Scientist: The target is a TIGR03618 family F420-dependent PPOX class oxidoreductase from Micrococcales.

Target sequence: MALHPGRGSRAGGRRGRGDPPVGPPYARAVHVLTAPQLAFVTERHLATLTTPRADGTPHVVPVAFTWDAAAGVARTTTGPATVKAANARRGDGRGGPARAALCQVDGRRWLTLEGTVTVTDDPGELDEALRRYAERYRPPRAGVERVVLRLAVDRVMSSRDLR

Starting minibinder: SEAERFARELLSDLRFLLAFARHKRRNGLTADFDISEFFDPEDFDKLSPADRAEAEAYYAEIKAHGGSDS

Predicted complex (target, then binder):
Amino acid sequence: MALHPGRGSRAGGRRGRGDPPVGPPYARAVHVLTAPQLAFVTERHLATLTTPRADGTPHVVPVAFTWDAAAGVARTTTGPATVKAANARRGDGRGGPARAALCQVDGRRWLTLEGTVTVTDDPGELDEALRRYAERYRPPRAGVERVVLRLAVDRVMSSRDLR
Amino acid sequence: SEAERFARELLSDLRFLLAFARHKRRNGLTADFDISEFFDPEDFDKLSPADRAEAEAYYAEIKAHGGSDS
């Protein structure tokens, strides 16, 4: 049941009478990838990460990333003084996290993960990020100072063949 | 095979980075990534001679365009 509460759309007049749709438009706080989507983000591919600059324009760069299905997050590691880290650290200008997106493309296959991004140098988070990175890509270089950019995913889009 | 998939994926990532680096250079922009964050040249040792030559050529060109995101 249920629907959720909702947040039924109470805009001024209802369009379409009647019934709320079965299965409200929620609310996928933890996104479950389909099996093909999960396979795609497990294969070795780079992606782009888009983060907002201070003026709101997009900064777009290549990254490696890993997917944590249990937590619904994507992680990338980077130097602490990089532009993507600064953009993520700055947040939305209102004390909350910035929005960001990762997009992975291989020919006709593509997948985008959208959500909010935060930065951490927590040793446990970094160890986990590097372990997952090593599993997907290669052993991380020693002696490199890193932070973790953590994307809490709230929307997934992909090409039809991954759905 | 697994070796063929590894080679395909590695070359695909190199071609993606090369296209990005070429675009940035042609437009007078700084490349905002460091290729050594994504590849260890020793990974090319696992490729066939032809694939290794291709990968090494891509890597060298990307590195010649330079850049990091710091």

All structures and binding outcomes here are computed predictions, not measurements.

The first variant is Ser1Gly, at a binder residue with no steady target contact. What happens?

Colleague: Predicted affinity is essentially unchanged. Glycine makes no lasting contact either, and although binder Glu9 loses touch with target Arg44, the starting design remains the baseline.

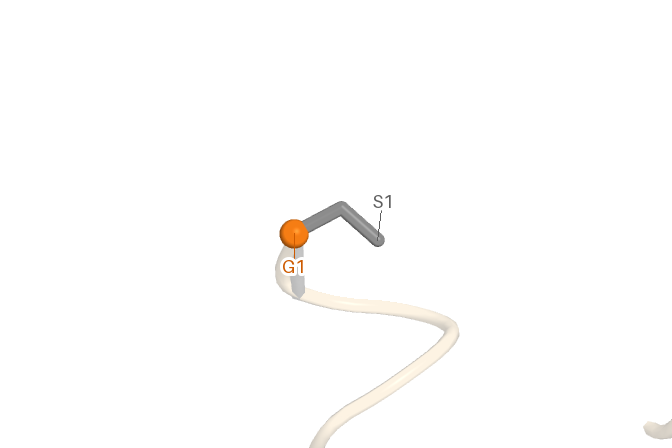
Ser1Gly, with no target residue near enough to draw; close-ups show the old side chain in gray, the new in orange and target residues in blue. Here and below, any dashes link polar atoms that lie close in one sampled model; the text goes by what most predictions agree on, which may be fewer bonds.

Scientist: Binder Leu17, in the first helix, rests against target Leu46 and Pro62. What does Leu17Lys do?

Colleague: It is predicted to weaken binding greatly, and no reliable pose emerges. Burying a charge against those nonpolar side chains is probably too costly.

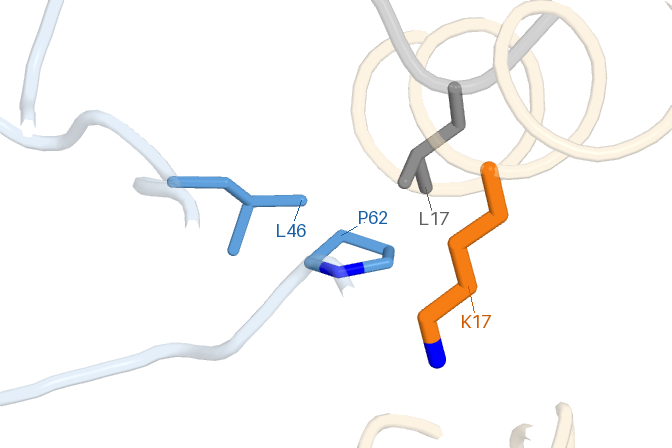
Leu17Lys beside target Leu46 and Pro62.

Scientist: And Phe39Gln? That binder loop residue only grazes target Arg44, Arg138 and Arg141.

Colleague: The variant ranks far lower and cannot be placed with confidence. Such faint contacts don't explain that; perhaps the binder needs a hydrophobic side chain here to organize its own loop.

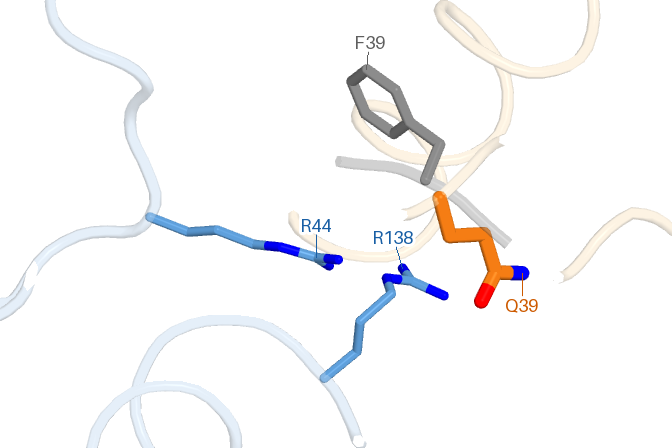
Phe39Gln with target Arg44 and Arg138.

Scientist: What about Phe39Pro, at the same lightly touching position?

Colleague: The predicted effect is strongly negative, again with an uncertain pose. Proline restricts the backbone and may fill too little of the space the phenyl ring leaves.

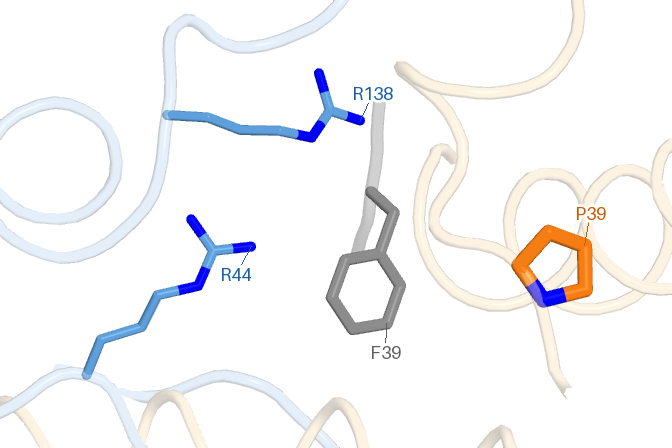
Phe39Pro laid onto the baseline pose, near target Arg44 and Arg138.

Scientist: Phe39Asp puts an acid near those target arginines. How does it fare?

Colleague: Predicted affinity is much lower, with no dependable pose. Any attraction to the arginines apparently cannot make up for lost hydrophobic bulk.

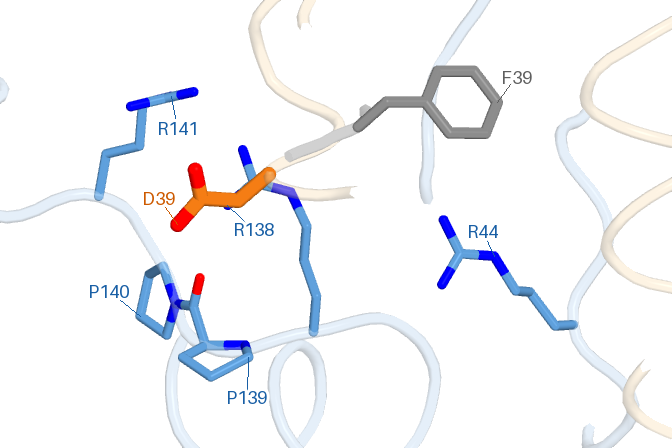
Phe39Asp laid onto the baseline pose, with target Arg44 and Arg138 through Arg141.

Scientist: In the same binder loop, Glu37 just brushes target Tyr133. What comes of Glu37Val?

Colleague: It ranks about level and is not kept. Valine only skims target Tyr133 and Arg141, suggesting that this position contributes little in the present pose.

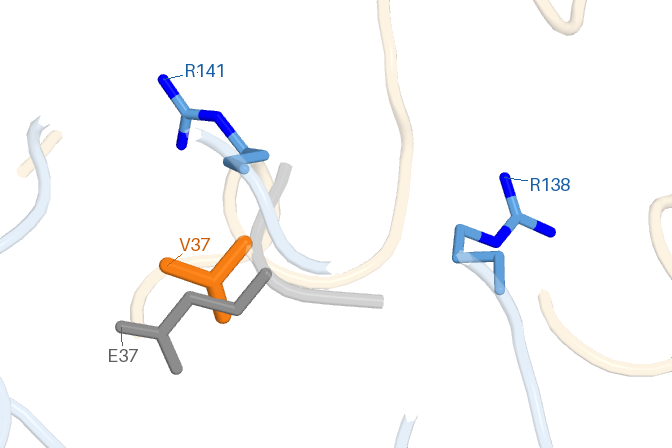
Glu37Val near target Arg138 and Arg141.

Scientist: How about Leu17Phe, back where the binder meets target Leu46 and Pro62?

Colleague: The predicted effect is neutral, so leucine stays. Phenylalanine covers the same pair. Binder Phe20 gains target Thr48 and binder Ser36 gains a hydrogen bond to target Arg141, while binder Phe38 loses target Pro62. Given the lysine result, nonpolar character seems to matter more than exact shape.

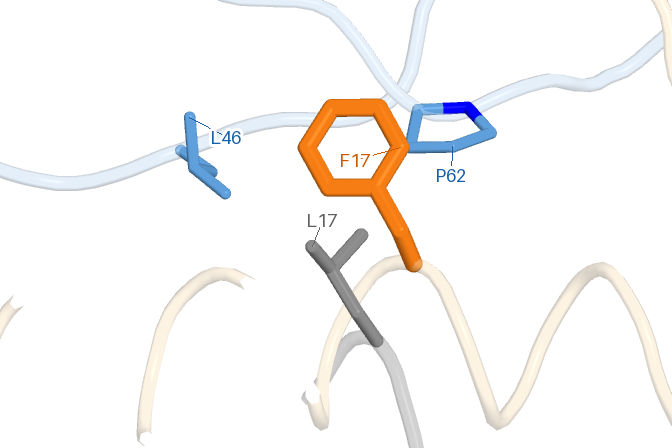
Leu17Phe beside target Leu46 and Pro62.

Scientist: Near the binder's tail, Asp69 lies against target Thr82. What follows from Asp69Ser?

Colleague: Predicted affinity hardly moves. Serine has no steady partner, so that contact looks dispensable.

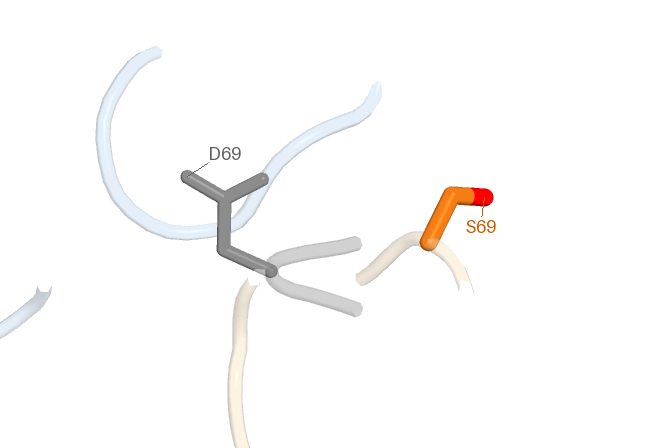
Asp69Ser, with the old binder laid onto the new pose and no target residue near enough to draw.

Scientist: Glu37Asp shortens the binder acid that brushes target Tyr133. What is the result?

Colleague: The ranking is much the same. Aspartate makes a backbone hydrogen bond to target Tyr133 and a salt bridge with target Arg141, but these may only repay the cost of displacing water.

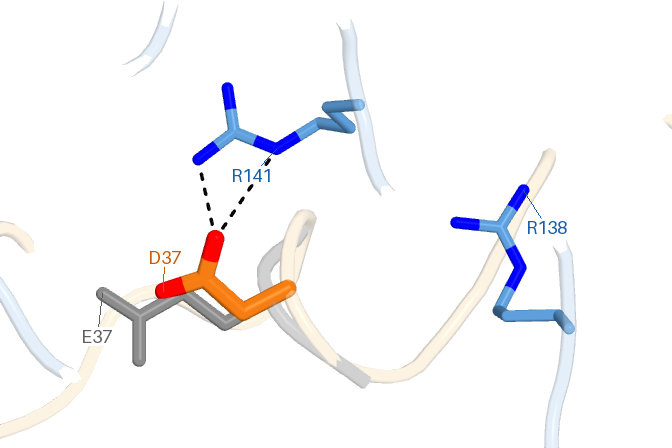
Glu37Asp near target Arg138 and Arg141.

Scientist: Binder Glu9, in the first helix, leans on target Arg44. What about reversing its charge with Glu9Lys?

Colleague: No real change in binding is predicted. Lysine touches and hydrogen-bonds to target His45 and pairs with target Asp106. Binder Asp32 gains target Thr82 and Lys84, and binder Asp34 pairs with target Arg141, but binder Phe16 leaves target Leu46. The gains and losses may cancel.

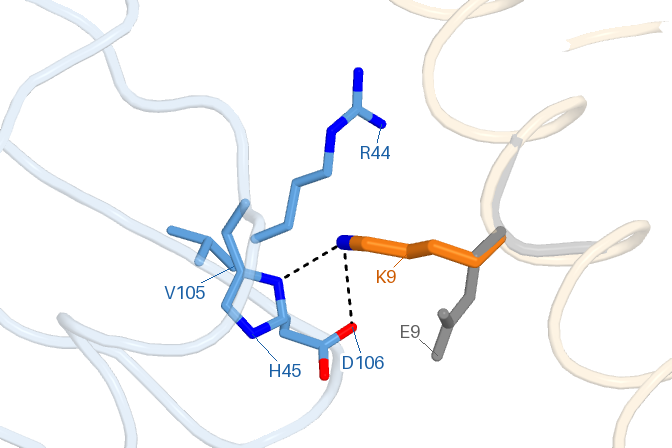
Glu9Lys, with the old binder laid onto the new pose, near target Arg44, His45, Val105 and Asp106.

Scientist: And Ala50Glu, in the binder's third helix, where alanine has no regular target partner?

Colleague: It ranks alongside the starting design, which is still the baseline. Glutamate finds no partner either, probably because it sits outside the interface.

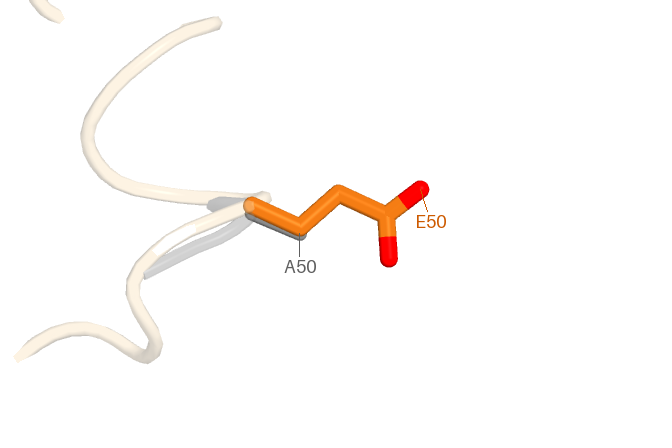
Ala50Glu, with the old binder laid onto the new pose and no target residue within drawing range.

Scientist: Binder Phe16, in the first helix, sits against target Leu46. What does Phe16Tyr do?

Colleague: It is predicted to strengthen binding greatly and becomes the baseline. Tyrosine keeps target Leu46 and also reaches Ala47. Binder Glu9 gains a salt bridge with target Arg44, and binder Phe33 meets target Val61. The hydroxyl-bearing ring may seat the whole binder better, though no hydrogen bond from it is evident.

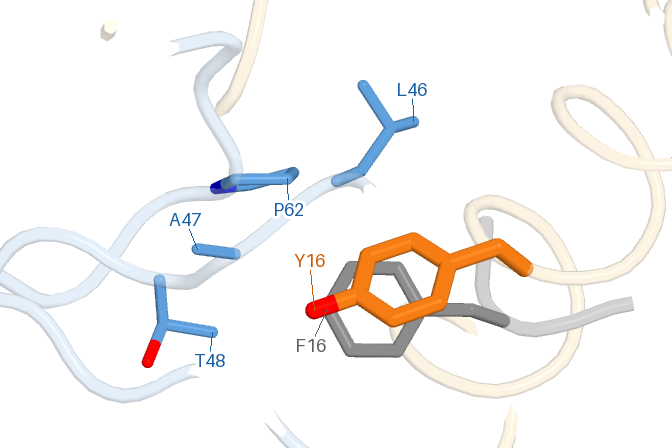
Phe16Tyr among target Leu46, Ala47, Thr48 and Pro62.

Scientist: Further along that helix, binder Lys24 hydrogen-bonds to the backbone of target Val60. How does Lys24Met compare?

Colleague: Predicted affinity is higher, and it joins Tyr16 in the baseline. Methionine has no steady target contact, but binder Glu37 now lies against target Thr78 and hydrogen-bonds to the backbone of target Gly79. The benefit seems indirect, perhaps through a shift of the loop.

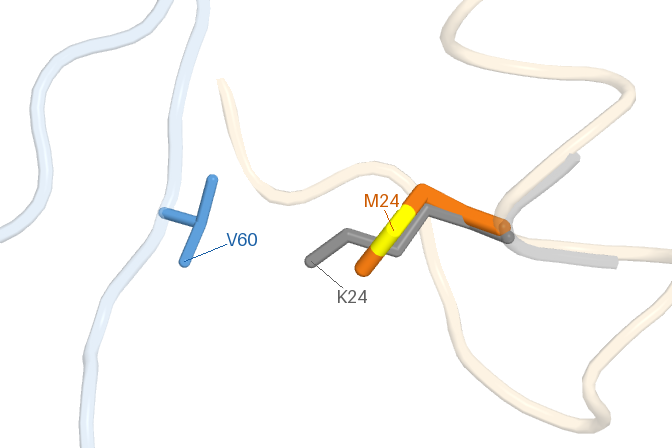
Lys24Met beside target Val60.

Scientist: Binder Glu37 now hydrogen-bonds to target Thr78 and Gly79 and forms a salt bridge with target Lys84. What happens with Glu37Gln?

Colleague: It is predicted to destabilize the complex severely. Glutamine scarcely reaches target Thr77 and Thr78, and binder Tyr16, Phe20 and Asp40 lose their links to target Ala47, Val60 and Arg141, respectively. Valine was tolerated before this polar network formed, so the charge probably matters only in the newer arrangement.

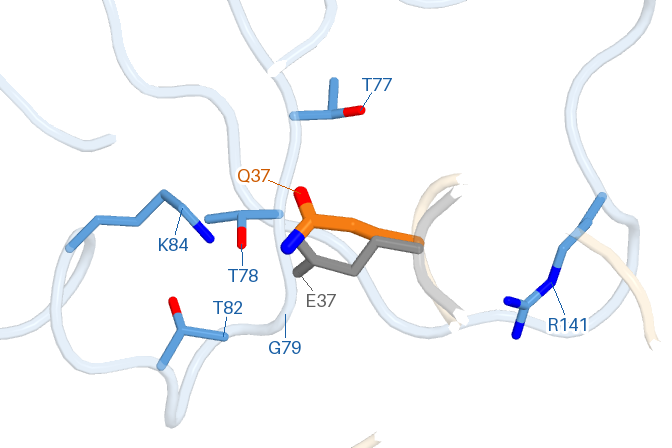
Glu37Gln with target Thr77, Thr78, Gly79 and Lys84.

Scientist: Next door, binder Phe38 covers target Leu46, Pro62 and Val63. What about Phe38Met?

Colleague: That variant ranks far lower. Methionine keeps target Leu46 and Val63 and makes a backbone hydrogen bond to target Arg138, but misses Pro62. Binder Tyr16, Phe20 and Asp40 also lose their links to target Ala47, Thr48 and Arg141, respectively. A flexible chain likely braces this patch less well than a flat ring.

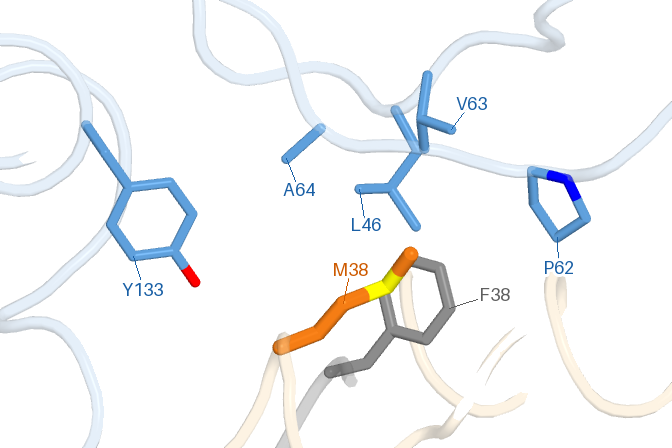
Phe38Met among target Leu46, Pro62, Val63, Ala64 and Tyr133.

Scientist: And Phe33Ser, where the binder loop rests on target Val61 and Pro62?

Colleague: The predicted effect is sharply negative, leaving no trustworthy pose. Small, polar serine presumably cannot cover that hydrophobic surface.

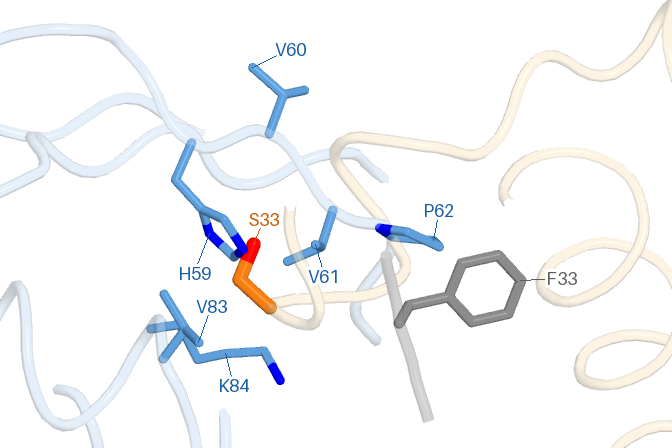
Phe33Ser laid onto the baseline pose, near target His59 through Pro62, Val83 and Lys84.

Scientist: Binder Glu9 now both touches target Arg44 and pairs with its charge. What does Glu9Tyr bring?

Colleague: Predicted affinity is far lower. Tyrosine still touches the arginine but cannot form the salt bridge, and binder Glu37 loses its packing against target Thr78 and its bond to target Gly79. Lysine was tolerated before that bridge appeared, so the acid's value seems to depend on context here too.

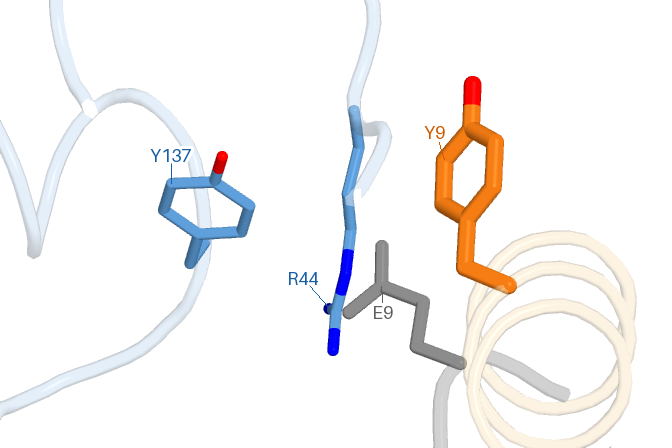
Glu9Tyr near target Arg44 and Tyr137.

Scientist: Binder Phe39 now makes only a glancing contact with target Arg138. How does Phe39Leu fare?

Colleague: It is predicted to stabilize the complex and is carried forward. Leucine touches that arginine just as lightly, and binder Glu37 loses its bond to target Gly79, so contacts don't explain the gain. Unlike glutamine, proline or aspartate, leucine may supply hydrophobic bulk that suits the binder's own loop.

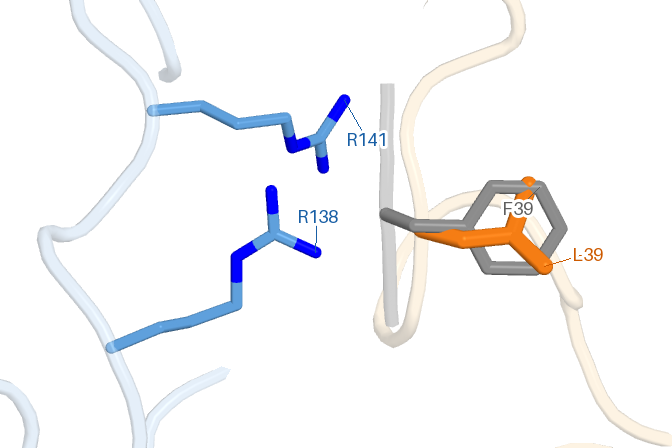
Phe39Leu near target Arg138 and Arg141.

Scientist: Which design ranks highest overall?

Colleague: Phe16Tyr + Lys24Met + Phe39Leu, which ranks far above the start and has a confidently predicted interface.

Its sequence is: SEAERFARELLSDLRYLLAFARHMRRNGLTADFDISEFLDPEDFDKLSPADRAEAEAYYAEIKAHGGSDS

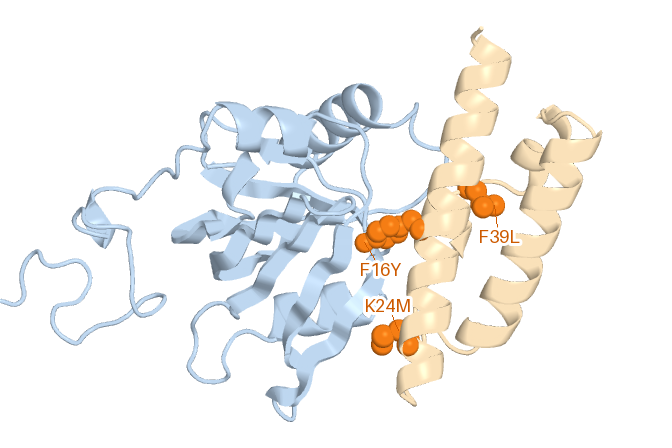
The final complex, with the target in pale blue, the binder in pale orange and the side chains of Phe16Tyr + Lys24Met + Phe39Leu as orange spheres.

Scientist: So what does this target want from a binder?

Colleague: The predictions favor a hydrophobic cover over target Leu46 to Thr48 and Val60 to Val63. The binder's helix supplies Tyr16, leucine or phenylalanine at 17, and Phe20, while its loop adds the rings of Phe33 and Phe38.

Around that center, they favor acids facing the target's positive charges: binder Glu9 and Asp13 at target Arg44, binder Glu37 at target Lys84 and nearby Thr78, and binder Asp40 and Asp43 at target Arg141 and Arg138. The roles of binder Asp13, Phe20, Asp40 and Asp43 rest on modelled contacts alone. Methionine at 24 and leucine at 39 are favored despite little direct contact.

In the binder, the predictions argue against lysine at 17, losing the rings at 33 or 38, polar residues or proline at 39, and removing the acids at 9 or 37 once their salt bridges have formed.